# Editing a nanobody against the ribonuclease P protein

The binder covers a surface of the bacterial ribonuclease P protein component made of a helical stretch, neighbouring strands and loops, where hydrophobic side chains lie among arginines. The binder is a 116-residue nanobody whose binding loops are CDR1, CDR2 and CDR3. All structures and binding effects here are computed, not measured.

Target sequence: MSPAAGKPPVPGSRHTLPKSERIRRRSEFSALFESGRRIHTGSLTVILGRNPSGTRRLGLVVGRRVAKTAVRRNRMKRLLREFFRLNKHRLPASQDILIVARKDFSSMKCQDLCGELEKALAGRMKA

Starting binder: EVQLVESGGGLVQAGGSLGLSCSASGLVDDILLTGWYRQAPGKQREFVARISIVGNTKYADTVKGRFTISRDNAKNTVYLQMNSLKPEDTAVYYCSSLDMFLYTYWGQGTLVTVSS

Here is the predicted structure of the unmutated complex.
Amino acid sequence: MSPAAGKPPVPGSRHTLPKSERIRRRSEFSALFESGRRIHTGSLTVILGRNPSGTRRLGLVVGRRVAKTAVRRNRMKRLLREFFRLNKHRLPASQDILIVARKDFSSMKCQDLCGELEKALAGRMKA
Amino acid sequence: EVQLVESGGGLVQAGGSLGLSCSASGLVDDILLTGWYRQAPGKQREFVARISIVGNTKYADTVKGRFTISRDNAKNTVYLQMNSLKPEDTAVYYCSSLDMFLYTYWGQGTLVTVSS
């Protein structure tokens, strides 16, 4: 998708996801933990599953044990939401992706985190 | 933090039945899976059964048809009904839970002895 010429993207307001793109219920998390395909990386555990809604959905788990301050946890969530927003079209339809933080990556550059996720999802996303 | 307390262990004759309970306390809303493992003397700990918060169950092949895992959400308690017990079922039975952050909690265990 080519952006319209002449104005930069507006940051911040485009980081939120609509309800239809979010995994929100405990029962949905439980189903993914029980039966989803798990991919472990240095910083993350990525869990993949199918959903009945026909959309691509993101779930995030960032606990206090990995990042002590809310500011750091929110930065981590923002980095992950941005990855999803920019790449969701490359995922199969009806795909749930749940990302569990295993380390504090709040200081990681976006390109390094994106690289880690690209490697983890190799062969599961379109080029 | 989550604490798990098992109860119900004891001595039972082969062919008999025994019910175990696992009561959870603390931050129980984060728990997604609870199950039972057992360890016989001199052997490695092995999976017995598990139940998710939506009620999906899984059993080890060695206990299918004899053991039933169930959950009472109001009491934050998971039960293991053990029927047709064999001497090979003798072990310390441990309750274990997995939370949404992928941390695992263990109880202290309860001894089940099945006499021939």

Numbering is sequential along each chain and follows no antibody scheme. Every edit is to the binder, and each step is made on, and compared with, the best design so far.

## 1. L33->F and N56->H

Is a variant with L33->F in CDR1 and N56->H in CDR2 likely to gain or lose affinity?

Result: It is predicted to gain, and both edits are kept. Binder L33 has no stable contact, whereas the larger phenylalanine rests against target S30, F33 and E34. Binder N56 only grazes target E34, while histidine hydrogen-bonds to it. Either edit, or both, could explain the gain.

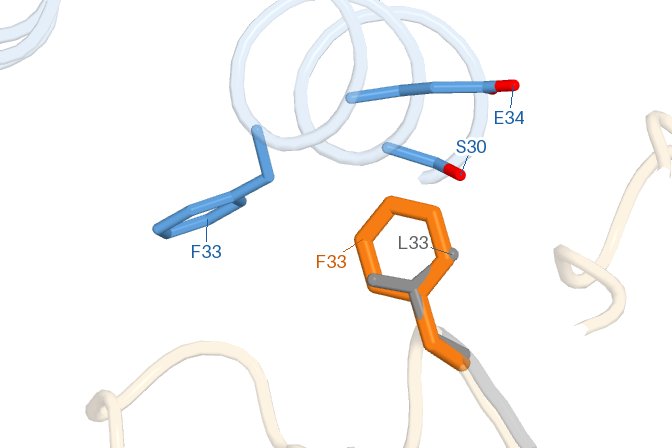
L33->F, with the old side chain gray, the new one orange, and target S30, F33 and E34 blue. Each close-up shows one of several predicted models, with close polar atoms joined by dashes; some don't hold up in repeat predictions, and the text doesn't count them.

## 2. F33->Y

In which direction does F33->Y in CDR1 push binding?

Result: Downward, by prediction, so phenylalanine stays. Tyrosine gives up the packing against target S30, F33 and E34 and only brushes R38. Its added hydroxyl may not fit where the ring sits.

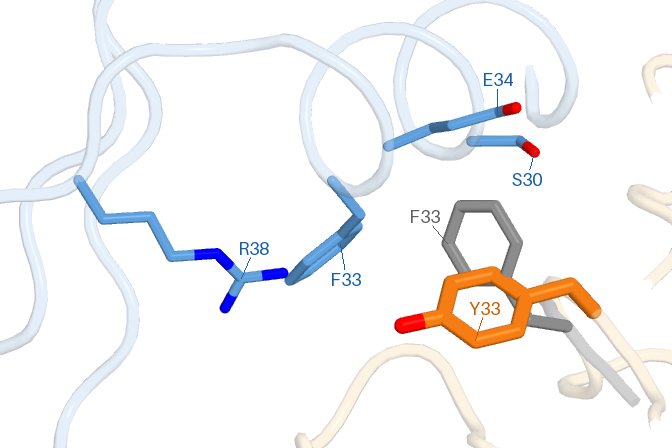
F33->Y with target S30, F33, E34 and R38.

## 3. Y103->K

Will the target be bound less tightly after Y103->K in CDR3?

Result: Yes, less tightly in the model, and the edit is dropped. Tyrosine lies against target R65, while lysine cannot be placed reliably. Trading a ring for a positive charge beside arginine is plausibly unfavorable.

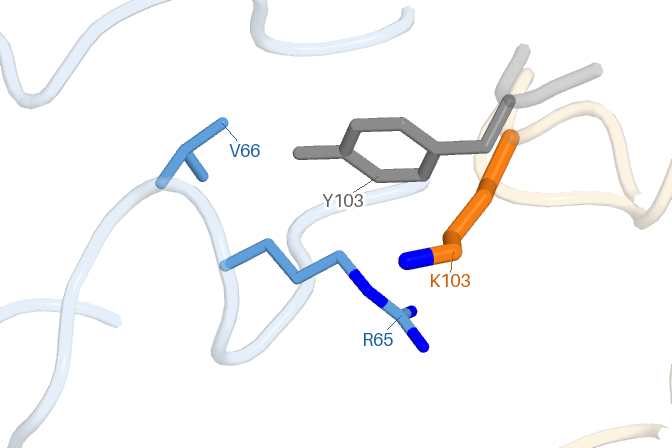
Y103->K with target R65 and V66.

## 4. D29->K

Does D29->K in CDR1 disrupt association with the target?

Result: No, association is predicted to improve, and lysine is kept. Both residues make a backbone hydrogen bond to target R26, so the contacts do not explain the gain.

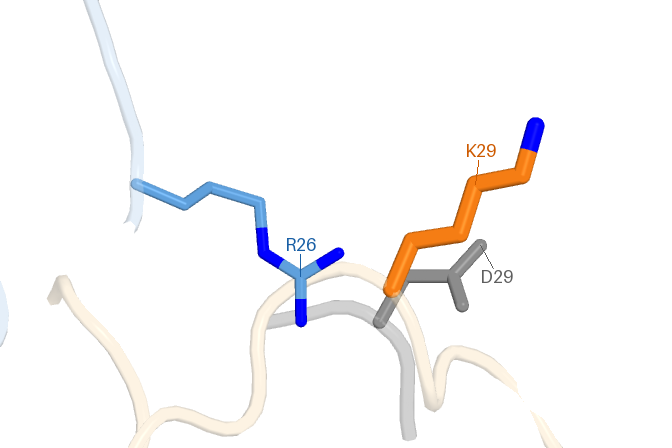
D29->K with target R26.

## 5. I53->V

Is affinity likely to rise or fall with I53->V in CDR2?

Result: Likely neither; computed affinity holds, and isoleucine stays. The shorter valine still meets target R26 but no longer reaches S30, suggesting that this particular contact adds little.

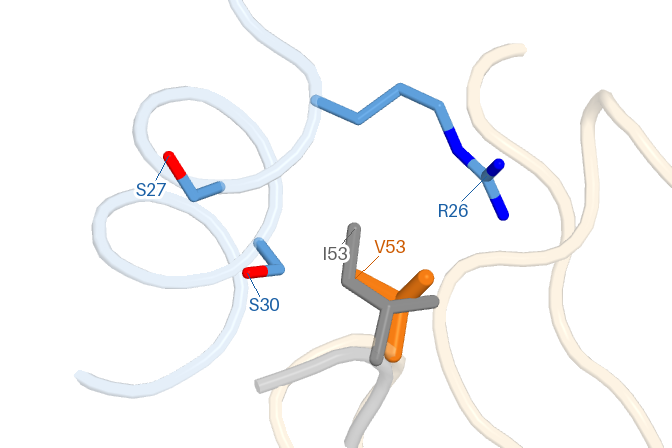
I53->V with target R26, S27 and S30.

## 6. F101->L and Y105->F

Which way do F101->L and Y105->F, both in CDR3, push binding?

Result: Sharply downward in the prediction, and neither is kept. Binder F101 touches target V61 and G63, but leucine retains only V61. Removing the hydroxyl of binder Y105 costs its hydrogen bond to target R65 and leaves no lasting contact. The two effects cannot be separated.

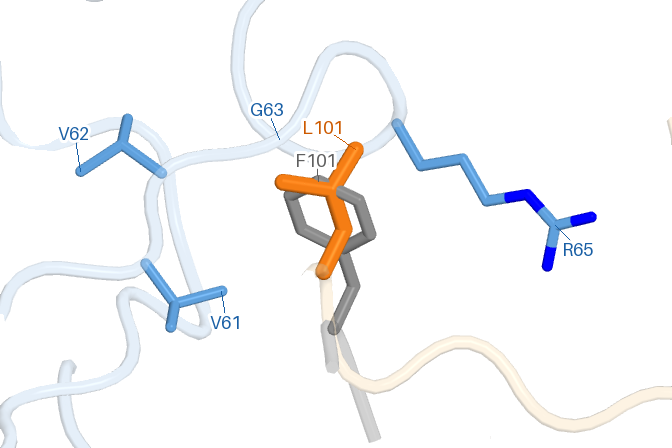
F101->L with target V61, V62, G63 and R65.

## 7. I31->Y

Will the target be held less tightly after I31->Y in CDR1?

Result: Yes, predicted binding is far weaker, so isoleucine stays. Binder I31 makes a backbone hydrogen bond to target R26, while the tyrosine's position is uncertain. The bulky ring may unsettle the loop.

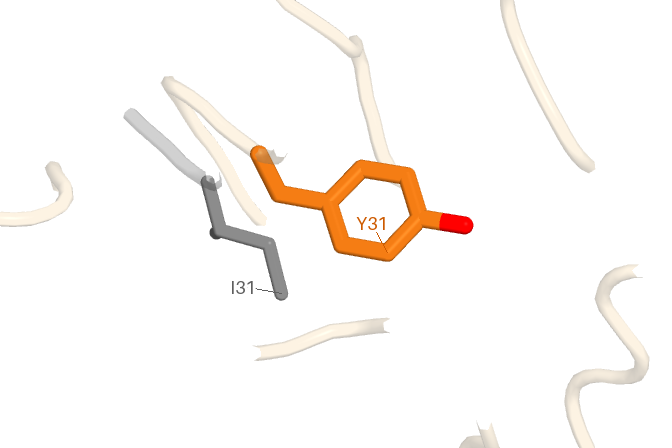
I31->Y, with no target residue near enough to be drawn.

## 8. K29->R and F101->M

Do K29->R in CDR1 and F101->M in CDR3 disrupt association?

Result: Yes, modelled association weakens, and both are dropped. Arginine preserves the backbone bond to target R26, and methionine the packing against target V61 and G63. Elsewhere, however, binder F33 loses target S30, and binder R50 loses its salt bridge to target E34. The pair may shift how the binder sits.

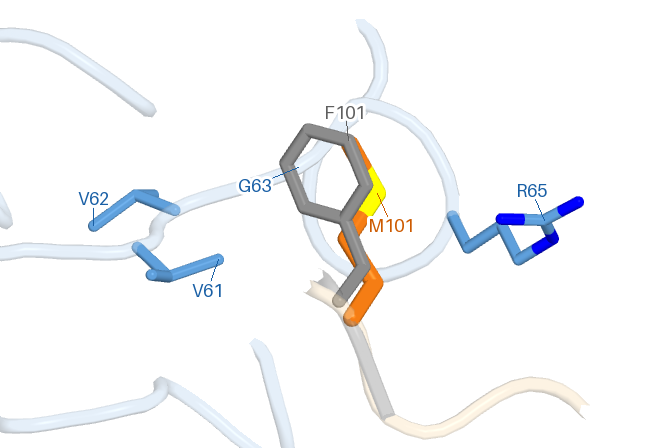
F101->M with target V61, V62, G63 and R65.

## 9. F101->L and L102->A

Is a variant with F101->L and L102->A in CDR3 likely to gain or lose affinity?

Result: A large loss is predicted, and neither edit is kept. Binder F101 covers target V61 and G63, and binder L102 nestles against target F33, T45 and V100. Neither replacement is placed with confidence. Shrinking both probably leaves this largely nonpolar patch poorly filled.

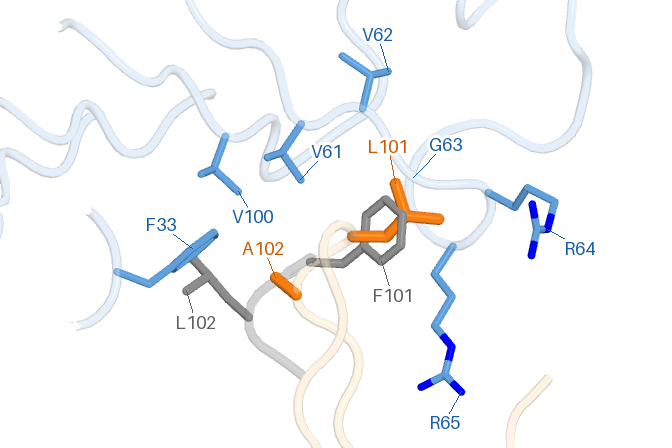
F101->L and L102->A with target residues including F33, V61, G63 and V100.

## 10. F101->V and Y103->G

In which direction do F101->V and Y103->G in CDR3 move binding?

Result: Steeply downward, as computed, so both are discarded. The original rings meet target V61, G63 and R65, while the model cannot settle where their replacements lie. Lost packing and the flexibility of glycine could both contribute.

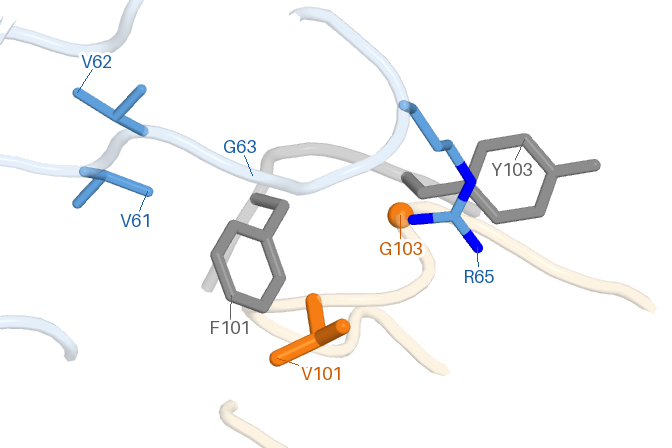
F101->V and Y103->G, laid onto the earlier design's pose, with target V61, V62, G63 and R65.

## 11. Y103->V

Will the target be bound less tightly after Y103->V in CDR3?

Result: Yes, weaker binding is expected, and tyrosine stays. Both side chains touch target R65. Since lysine also loses here, a broad ring may suit arginine's flat charged group better than either substitute.

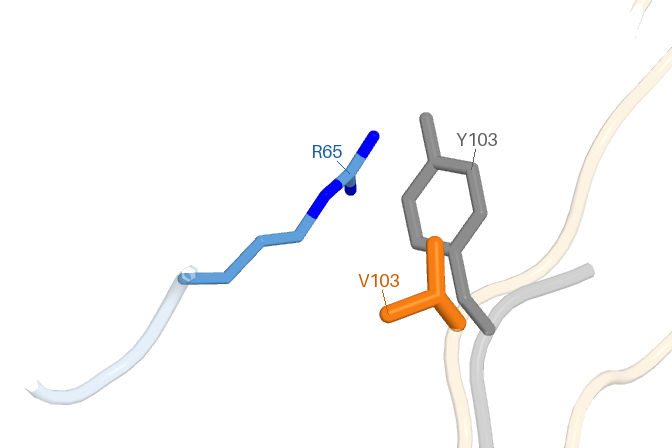
Y103->V with target R65.

## 12. V54->Q

Does V54->Q in CDR2 disrupt association?

Result: Yes, predicted association suffers, so valine stays. Glutamine maintains the contact with target S27, but binder F33 loses target S30. The longer, polar side chain may disturb the fit along the helix.

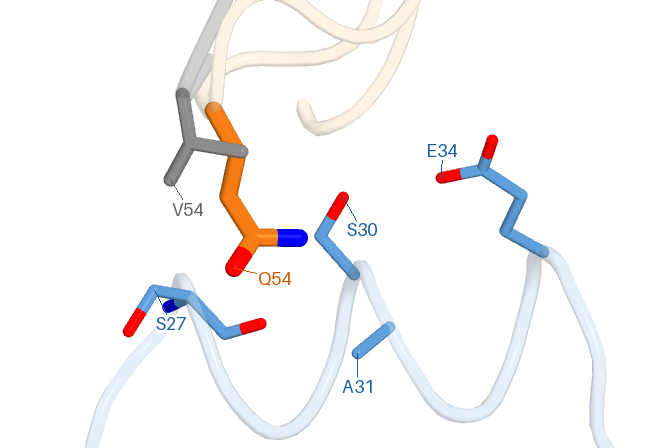
V54->Q with target S27, S30, A31 and E34.

## 13. L102->M

Is L102->M in CDR3 likely to raise or lower affinity?

Result: It raises predicted affinity and is carried forward. Like leucine, methionine lies against target F33, T45 and V100. With the partners unchanged, one possible reason is that its flexible, unbranched chain fits them more closely.

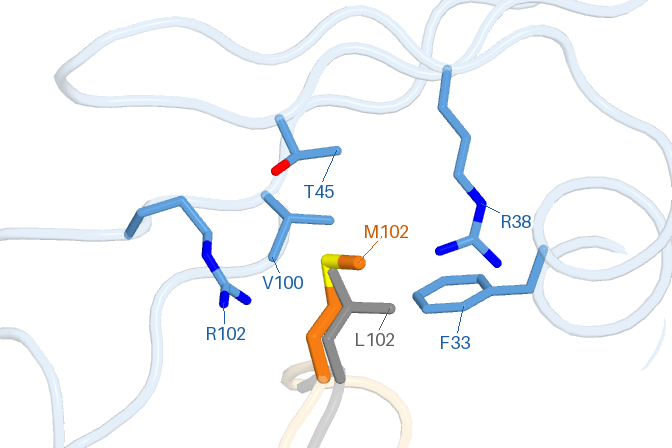
L102->M with target F33, R38, T45, V100 and R102.

## 14. I31->L and Y105->W

Which way do I31->L in CDR1 and Y105->W in CDR3 push binding?

Result: Nowhere much; modelled binding stays put, and neither is adopted. Leucine retains the backbone bond to target R26. Binder Y105 both hydrogen-bonds to and leans on target R65, which tryptophan only skims. Those contacts may be dispensable, or the edits may offset each other.

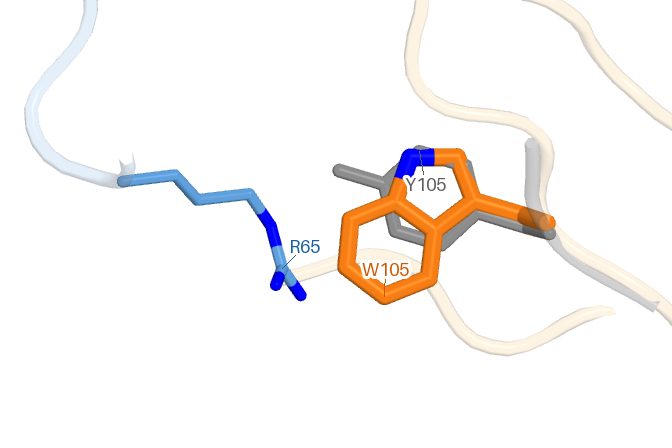
Y105->W with target R65.

## 15. L32->G

Will the target be held less tightly after L32->G in CDR1?

Result: Yes, far less tightly by prediction, so leucine stays. It sits against target F29 and F33, whereas glycine has no dependable placement. Removing the side chain probably uncovers these rings and loosens the loop.

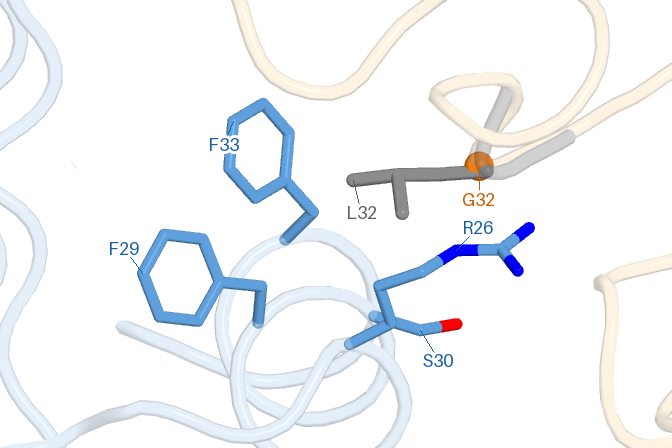
L32->G, laid onto the earlier design's pose, with target R26, F29, S30 and F33.

## 16. F101->H

Does F101->H in CDR3 disrupt association?

Result: No, computed association strengthens, and histidine is kept. Phenylalanine here touches target V61, V62 and G63, and histidine only V61, so the contacts do not account for the gain. A smaller, more polar ring may suit the place where the strand meets a loop.

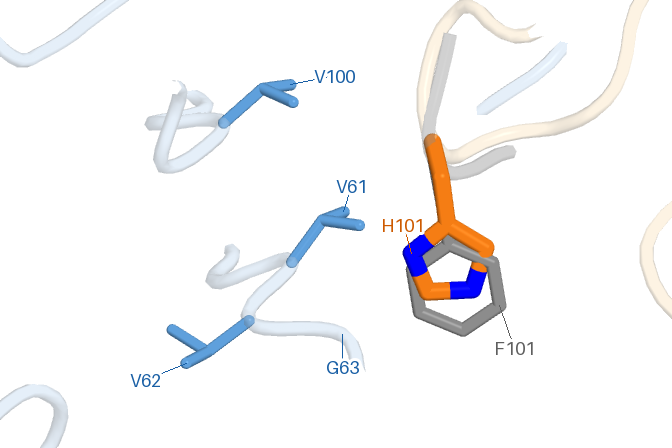
F101->H with target V61, V62, G63 and V100.

## Which design is best overall?

The best design carries L33->F, N56->H, D29->K, L102->M and F101->H. It is predicted to bind far better than the starting design, and its interface is modelled with confidence.

Final binder: EVQLVESGGGLVQAGGSLGLSCSASGLVKDILFTGWYRQAPGKQREFVARISIVGHTKYADTVKGRFTISRDNAKNTVYLQMNSLKPEDTAVYYCSSLDMHMYTYWGQGTLVTVSS

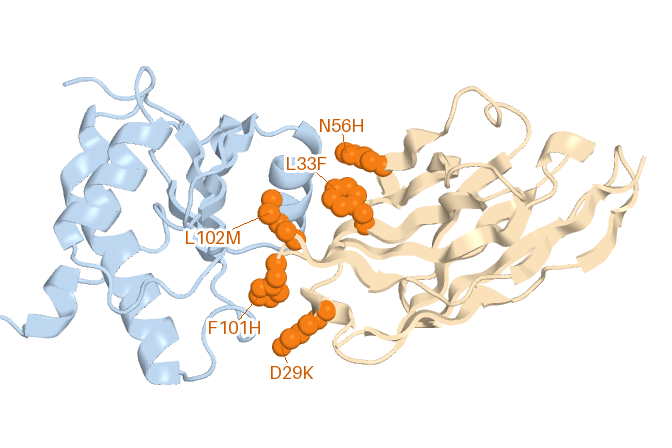
The final complex, with the target pale blue, the binder pale orange and side chains that differ from the start as orange spheres.

## What does this target want from a binder?

The predictions favor hydrophobic cover around target F29 and F33, supplied by binder L32, F33, M100 and M102. In the final model, that last methionine also reaches target R38, T45, V100 and R102. Beside target V61, they favor a ring at binder position 101, with histidine ahead of phenylalanine, although non-aromatic residues there appear only alongside other edits.

Around this core, binder K29 and I31 make backbone bonds to target R26, and binder R50 and H56 offer a positive charge and a hydrogen bond to target E34. Binder Y103 and Y105 meet target R65 with a ring and a hydrogen bond, respectively. Compact aliphatic residues at binder positions 53 and 54 suit the helix.

The predictions argue against tyrosine at binder positions 31 and 33, glycine at 32, glutamine at 54, and removing the ring at 103. They also disfavor pairing a smaller aliphatic residue at 101 with trimmed side chains elsewhere in CDR3.